# Editing a nanobody against a Rhizobium/Agrobacterium antitoxin

The target was an antitoxin from the Rhizobium/Agrobacterium group.

Target sequence: MRTVMFSKARDELASLLDEVANDRTAIEIMRRDKASAILIDKREYEGMLETLYLMSTPANAKRLMDAIENANSGKVEYHDLID

Starting nanobody, numbered sequentially along the chain: QVQLVESGGGLVQPGGSLRLSCAASGSDFRPASMGWYRQAPGKQRELVAHITLLGSTKYADSVKGRFTISRDNAKNTVYLQMNSLKPEDTAVYYCNEILTLYGFGLSRPIYIDSSWGQGTQVTVSS

Backbone model:
Amino acid sequence: MRTVMFSKARDELASLLDEVANDRTAIEIMRRDKASAILIDKREYEGMLETLYLMSTPANAKRLMDAIENANSGKVEYHDLID
Amino acid sequence: QVQLVESGGGLVQPGGSLRLSCAASGSDFRPASMGWYRQAPGKQRELVAHITLLGSTKYADSVKGRFTISRDNAKNTVYLQMNSLKPEDTAVYYCNEILTLYGFGLSRPIYIDSSWGQGTQVTVSS
Repeated sequence: MRTVMFSKARDELASLLDEVANDRTAIEIMRRDKASAILIDKREYEGMLETLYLMSTPANAKRLMDAIENANSGKVEYHDLID
Repeated sequence: QVQLVESGGGLVQPGGSLRLSCAASGSDFRPASMGWYRQAPGKQRELVAHITLLGSTKYADSVKGRFTISRDNAKNTVYLQMNSLKPEDTAVYYCNEILTLYGFGLSRPIYIDSSWGQGTQVTVSS
């Protein structure tokens, strides 16, 4: 995970936003004497929350584990998002 | 086994409105991301609206500005408000779950292999 200081993030925000969207990686933004923040692609963030939500019941957790196993073995049907 | 049940279809005149509902039949099922699909006779099923767990929405160009997908997490229910209905909207409408698991090396959402419900018929006719 890359770390950038606040002043660089402020000056280069547009390029950092493109970087996290393209690379699907997170960037830490550090501030002097304050808590750090994470810049992350919205799709990655929503996917992580969906995973946590699905693990809240045994039925959903099983469906999630089956979906991940199927994806790892190429046994999935992809849906195109509507633009 | 959890089933998704569609309701709220009917016969309406052009320009009319309908509100479709999608509810899970099992108490343990809590869908995260959902899609509304439609299938007209002799055509393939197409995705017309998508809502994520956090409420982000996307629409097919043919329904933008006329259809609104929404969710009520307290009732575990997803809705499709259909306004300004046209004869071209005549189809059986289905809901189903979509996973947005981009963080597992996937560049697109994946479909969980689940059974389709009976759907709900929407007919737009004079």

All structures and binding outcomes here were computed, and experiments might show something different.

## 1. Mutant I110L

The edit I110L replaced a CDR3 isoleucine that lay against the target's Ala67, Ala71 and Val76. The predicted outcome for binding was an improvement, and the mutant became the running best.

Leu110 rested on target Tyr78 instead, a contact that binder Arg108 gave up. Elsewhere, binder His50 reached target Ile82, binder Leu53 gained a backbone hydrogen bond to target Glu50, and binder Lys64 lost its bond to target Asp83. The benefit may therefore have come from a wider resettling of the interface.

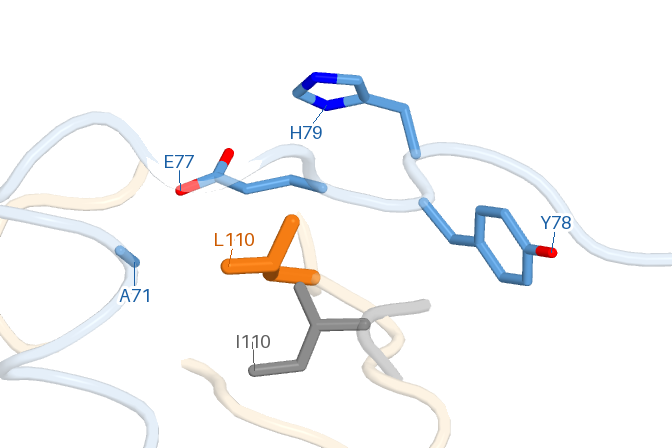
I110L, with the old binder laid onto the new pose, showing the old side chain in gray, the new one in orange and target Ala71, Glu77, Tyr78 and His79 in blue. Here and below, any dashes link polar atoms that lie close in one sampled model; the discussion ignores those that don't recur across predictions.

## 2. Mutant L106I

L106I altered a CDR3 leucine that had no consistent contact with the target in the running best. According to the prediction, the mutant bound less well, and Leu106 was kept.

Ile106 touched target Ala71, and binder Tyr102 gained a hydrogen bond to target Arg24. However, binder Leu99 lost its packing with target Leu54, as did binder Thr100 with target Gly47 and Glu50. Isoleucine branches next to the backbone, which may have shifted the loop at the expense of more useful contacts.

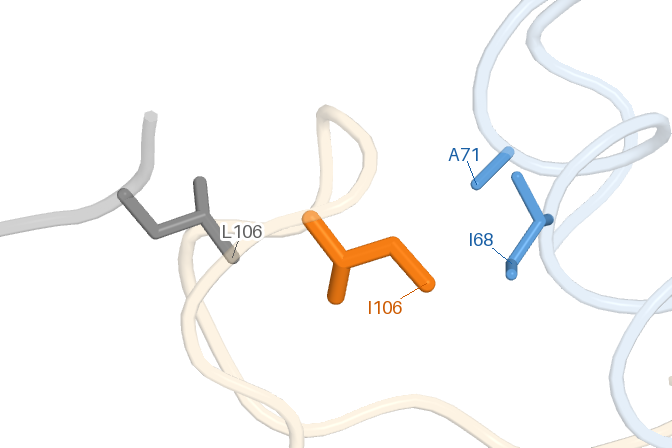
L106I near target Ile68 and Ala71, with the old binder laid onto the new pose.

## 3. Mutant L99F

L99F enlarged a CDR3 residue that sat against target Leu54. Modelled binding was weaker than that of the running best, so the edit was dropped.

Phe99 still met Leu54 and extended to target Arg63 and Ala67, but neighbouring binder Thr100 lost its packing with target Glu50. The ring may have been too bulky to fit without moving its neighbour.

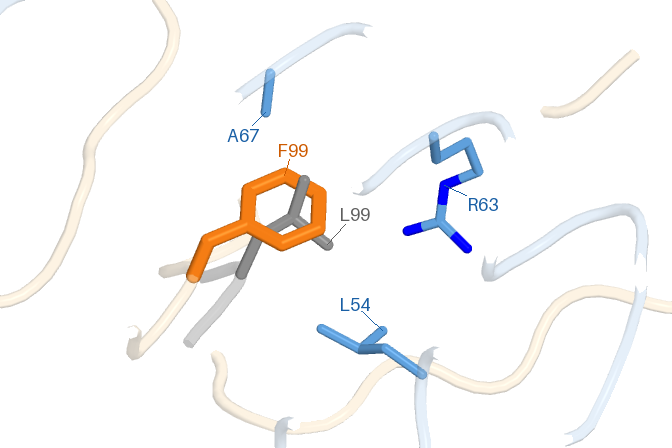
L99F with target Leu54, Arg63 and Ala67.

## 4. Mutant F104H

The edit F104H was made in CDR3, where Phe104 only grazed target Thr51. The computed outcome was a decline in binding, and Phe104 stayed.

The mutant could not be placed reliably on the target, so contacts offered no explanation. The more polar histidine may have supported the loop's shape less well.

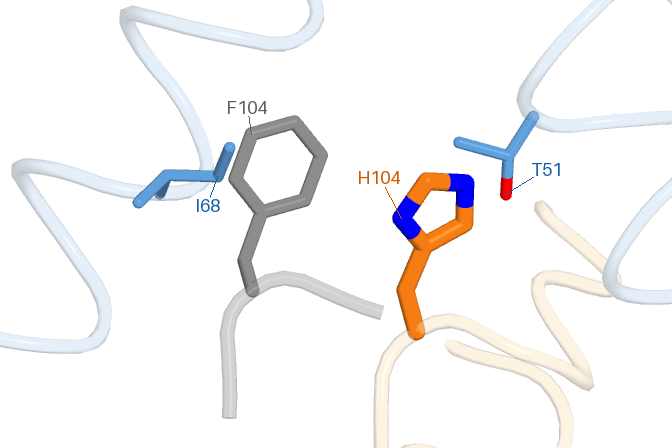
F104H near target Thr51 and Ile68, with the mutant laid onto the earlier pose.

## 5. Mutant E97Q+F104M

E97Q+F104M changed two CDR3 residues: Glu97, which formed a salt bridge with target Arg63, and Phe104, which brushed target Thr51. The mutant was predicted to bind worse than the running best and was set aside.

Its position on the target was uncertain. Neutral glutamine cannot form a salt bridge, which was one plausible cost, but the loss of the ring at position 104 could also have contributed.

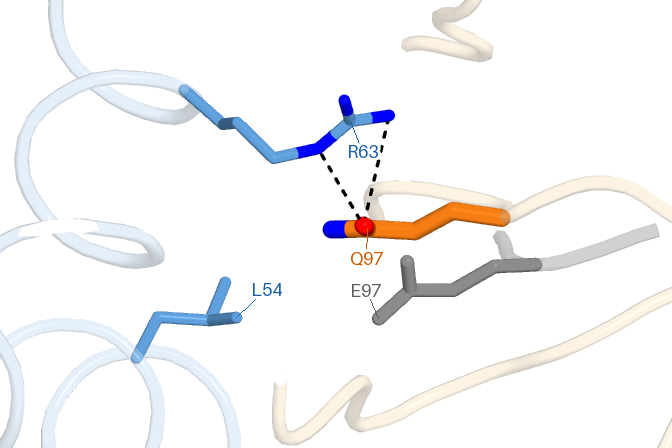
E97Q with target Leu54 and Arg63.

## 6. Mutant L53V

L53V shortened a CDR2 leucine that contacted target Glu50 and Tyr53 and made a backbone hydrogen bond to Glu50. Its predicted binding was weaker than that of the running best, and Leu53 was retained.

No dependable arrangement of the complex emerged. Valine's shorter reach, or its branching close to the backbone, may have fitted this target helix poorly.

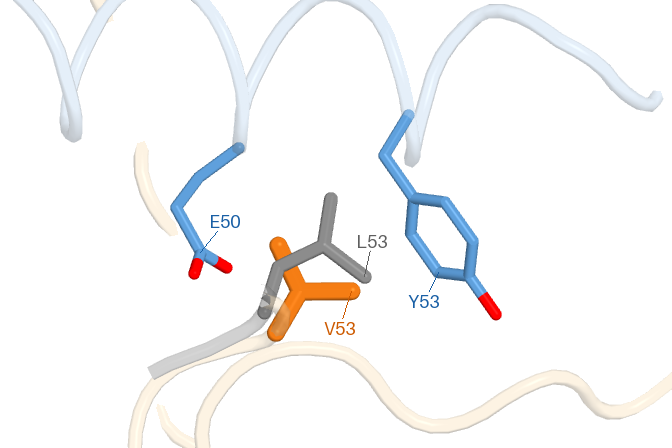
L53V with target Glu50 and Tyr53.

## 7. Mutant S56L+P109N

The binder received S56L+P109N. Ser56 in CDR2 had hydrogen-bonded to target Lys42, while Pro109 in CDR3 had skimmed target Arg24, Arg43, Glu44 and Gly47. The predicted outcome was a large decline in binding, and neither edit was kept.

The mutant's contacts could not be assigned with confidence. Leucine lacks the hydroxyl needed to bond with Lys42, and losing proline may have loosened CDR3, but the two effects could not be separated.

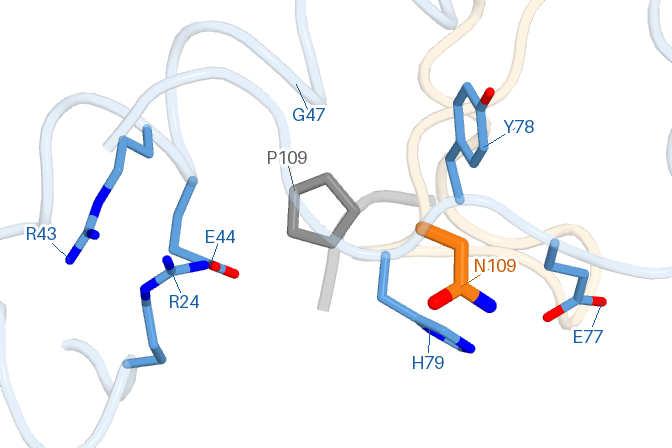
P109N near target Arg24, Arg43, Glu44 and Gly47, with the mutant laid onto the earlier pose.

## 8. Mutant S114P

S114P replaced a serine near the end of CDR3 that had no stable partner on the target. According to the prediction, the mutant bound worse than the running best, which stayed unchanged.

No trustworthy binding geometry was obtained. Proline restricts the backbone and removes an amide hydrogen, so it may have distorted the base of the loop.

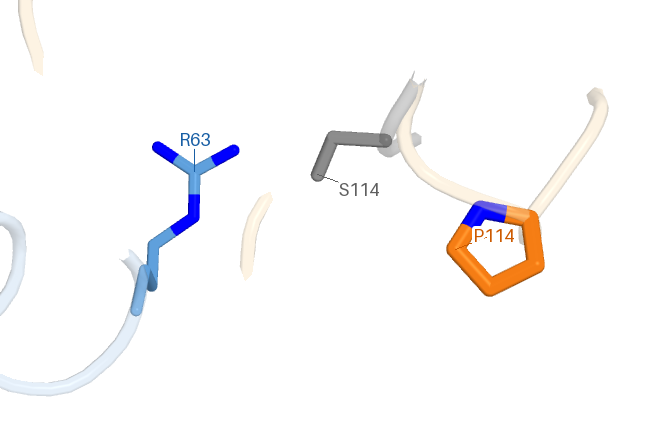
S114P and target Arg63, with the mutant laid onto the earlier pose.

## 9. Mutant S56T

S56T added a methyl group to the CDR2 serine that hydrogen-bonded to target Lys42. Computed binding was stronger than that of the running best, and the edit was carried forward with I110L.

Thr56 bonded to both Lys42 and Glu46 of the target, restoring a pairing that Ser56 had made in the starting design. Threonine keeps the hydroxyl, which can both donate and accept hydrogen bonds, and its methyl probably helped orient it between the two charged side chains.

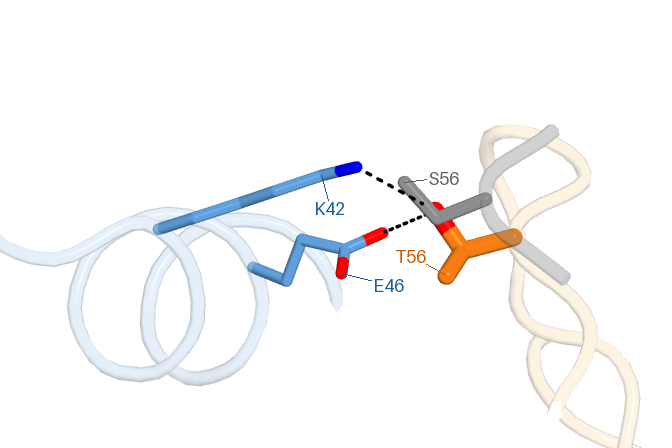
S56T with target Lys42 and Glu46.

## 10. Mutant K58V+Y102F

The edits K58V+Y102F were made together. Lys58 in CDR2 had lain against target Ile82 and Asp83. Tyr102 in CDR3 had contacted target Glu44, Gly47 and Met48, with a side-chain hydrogen bond to Glu44 and a backbone one to target Thr51. The modelled outcome was a steep decline in binding, and both edits were discarded.

Val58 kept only Ile82, while Phe102 kept everything except the hydrogen bond to Glu44. Binder His50 and Leu53 also lost touch with target Ile82 and Leu49, respectively. Each edit removed a polar partner for an acidic target residue, and either or both could have caused the decline.

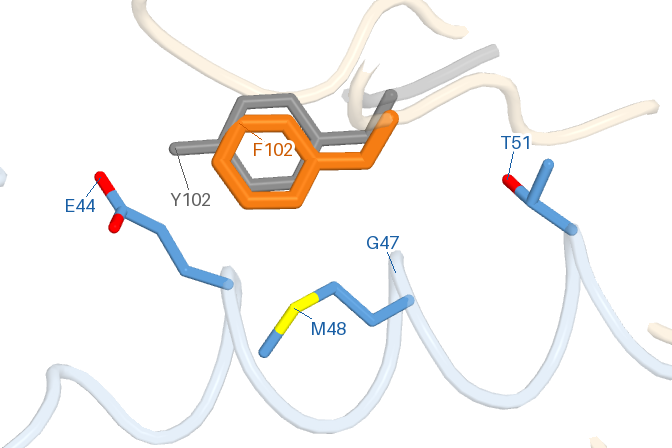
Y102F with target Glu44, Gly47, Met48 and Thr51.

## 11. Mutant L101F+D113P

L101F+D113P altered two CDR3 residues. Leu101 had touched target Ile68, and Asp113 had rested on target His79 and hydrogen-bonded to it. The mutant was predicted to bind better than the running best, and both edits were carried forward.

Phe101 spanned target Leu64 and Ile68. Pro113 gave up the hydrogen bond but lay against target Val76 and His79. Binder Tyr37 and Ile98 also gained packing with His79, and binder Leu99 with target Arg63. Broader nonpolar contact probably helped, although neither edit was tested alone.

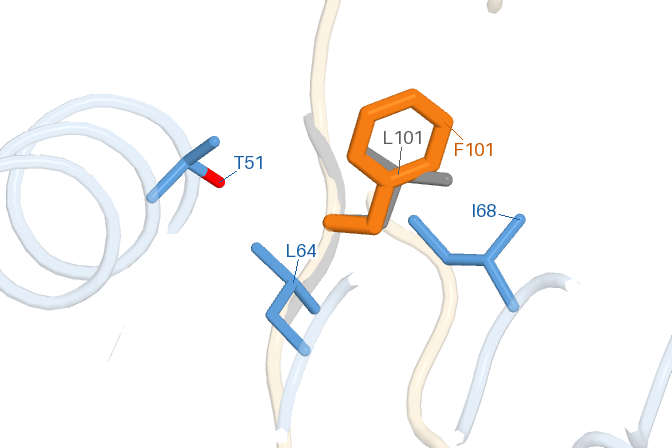
L101F with target Thr51, Leu64 and Ile68.

## 12. Mutant Y111S

Y111S removed the ring of a CDR3 tyrosine that lay along target His79, Asp80 and Leu81 and shared a backbone-to-backbone hydrogen bond with His79. Predicted binding was far weaker than that of the running best, so Tyr111 remained.

Ser111 made only glancing contact with His79 and Leu81, and the backbone bond disappeared. Binder Tyr37 lost its hydrogen bond to His79, while binder Leu47 and His50 lost Leu81. The tyrosine probably held the target's C-terminal tail in place for these other residues.

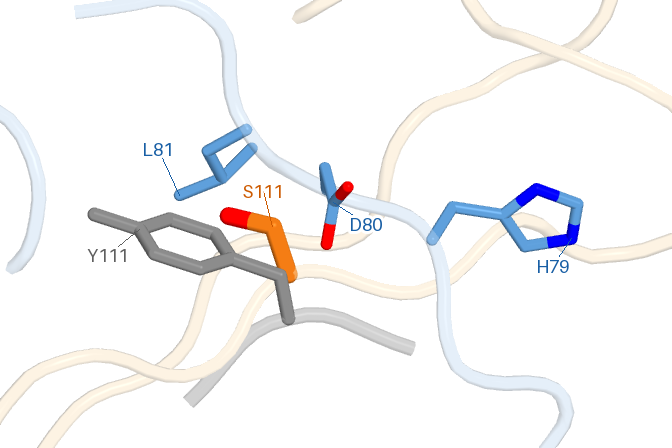
Y111S with target His79, Asp80 and Leu81.

## 13. Mutant L53I

The edit L53I was made in CDR2, where Leu53 now touched target Leu49, Glu50 and Tyr53 and retained its backbone bond to Glu50. The computed outcome was a large decline in binding, and the edit was rejected.

Ile53 had the same partners, so its own contacts did not explain the result. Farther away, binder Arg30 lost a backbone bond to target Asn60, and binder Leu99 and Pro113 parted from target Leu64 and Val76, respectively. Since valine also fared worse, branching next to the backbone may have been unsuitable here.

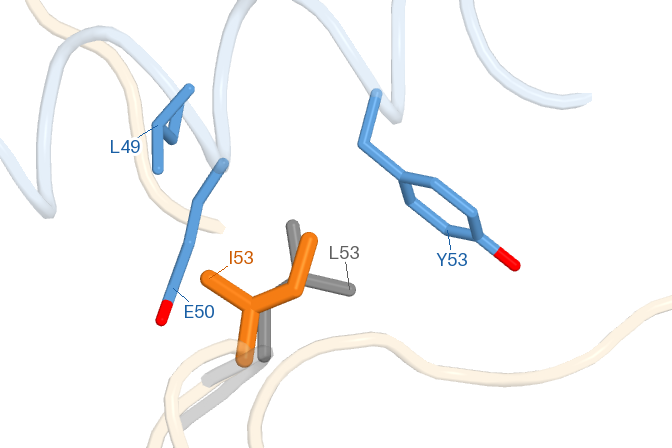
L53I with target Leu49, Glu50 and Tyr53.

## 14. Mutant I112V

I112V trimmed a CDR3 isoleucine nestled among target Ala67, Ile68, Val76 and Tyr78. According to the prediction, the mutant bound about as well as the running best, which was left unchanged.

Val112 lost Ile68 but kept the other partners, and binder Leu99 lost contact with target Arg63. The smaller side chain apparently still covered enough of this hydrophobic patch.

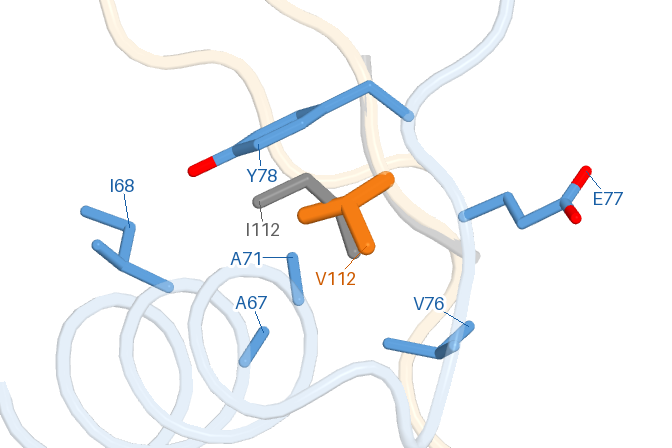
I112V with target Ala67, Ile68, Val76 and Tyr78.

## 15. Mutant E97K

E97K reversed the charge of the CDR3 glutamate that paired with target Arg63. Modelled binding was far weaker than that of the running best, and Glu97 was kept.

The prediction did not settle on a reliable complex. Lysine probably replaced attraction to Arg63 with repulsion, consistent with the decline of the earlier double mutant containing Gln97.

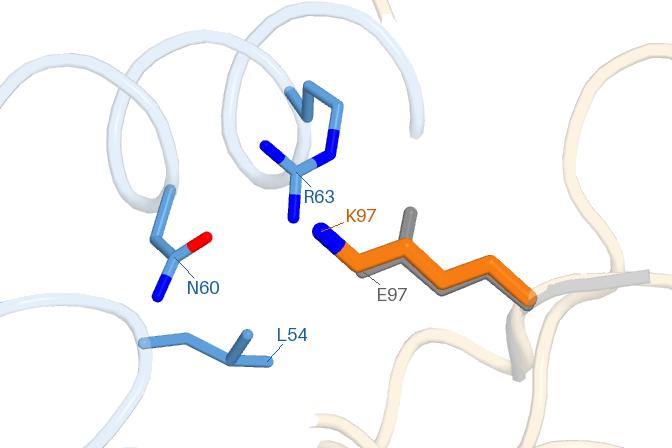
E97K near target Leu54, Asn60 and Arg63, with the mutant laid onto the earlier pose.

## 16. Mutant A32V+Y111W

A32V+Y111W enlarged two binder residues. Ala32 in CDR1 had sat against target Glu50 and Tyr53, and Tyr111 had lined target His79, Asp80 and Leu81. The predicted outcome was a large decline in binding, and neither edit was adopted.

Val32 contacted target Tyr53 and Leu54, while binder Arg30 lost its backbone bonds to target Tyr53 and Asn60. Trp111 met target Glu77 and His79 but lost Asp80, Leu81 and the backbone bond to His79. Extra bulk at either site, or both, may have pushed hydrogen-bonding partners apart.

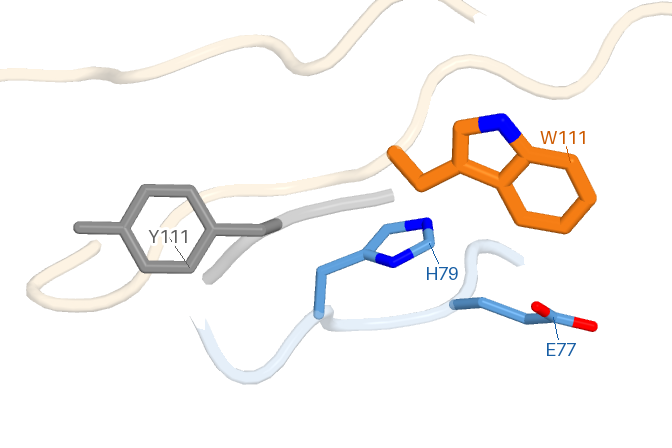
Y111W near target Glu77 and His79, with the old binder laid onto the new pose.

## The final design and what the target favored

The best design was the mutant from section 11, carrying S56T+L101F+I110L+D113P. It was predicted to bind far better than the starting nanobody, and its interface was modelled with confidence.

Final sequence: QVQLVESGGGLVQPGGSLRLSCAASGSDFRPASMGWYRQAPGKQRELVAHITLLGTTKYADSVKGRFTISRDNAKNTVYLQMNSLKPEDTAVYYCNEILTFYGFGLSRPLYIPSSWGQGTQVTVSS

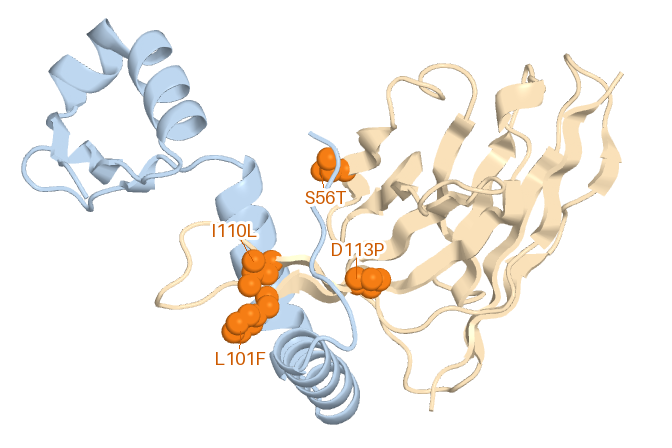
The final complex, with the target in pale blue, the binder in pale orange and the side chains that differ from the start as orange spheres.

Along the target helix running from Lys42 to Leu54, the predictions favored a mix of hydrogen bonds and closely fitted side chains. On the binder, this meant threonine at 56 for target Lys42 and Glu46, and leucine at both 53 and 99. Target Arg63, on the next helix, was best matched by the negative charge of binder Glu97. Keeping binder Tyr102 and Lys58 beside target Glu44 and Asp83 was also favored, though they were tested only together.

From target Leu64 into the C-terminal tail, the predictions favored a largely nonpolar CDR3 surface: leucine at 110, isoleucine or valine at 112, and Phe101 with Pro113 as a pair. Binder Tyr111 appeared to anchor the tail through its ring and its backbone bond to target His79.

The predictions weighed most heavily against lysine at binder position 97, serine at 111 and isoleucine at 53, along with the pairs S56L+P109N, K58V+Y102F and A32V+Y111W. They also disfavored Val53, Phe99, His104, Ile106 and Pro114. The last three replaced residues with little or no target contact, which suggested that preserving the shape of CDR3 mattered alongside its direct contacts.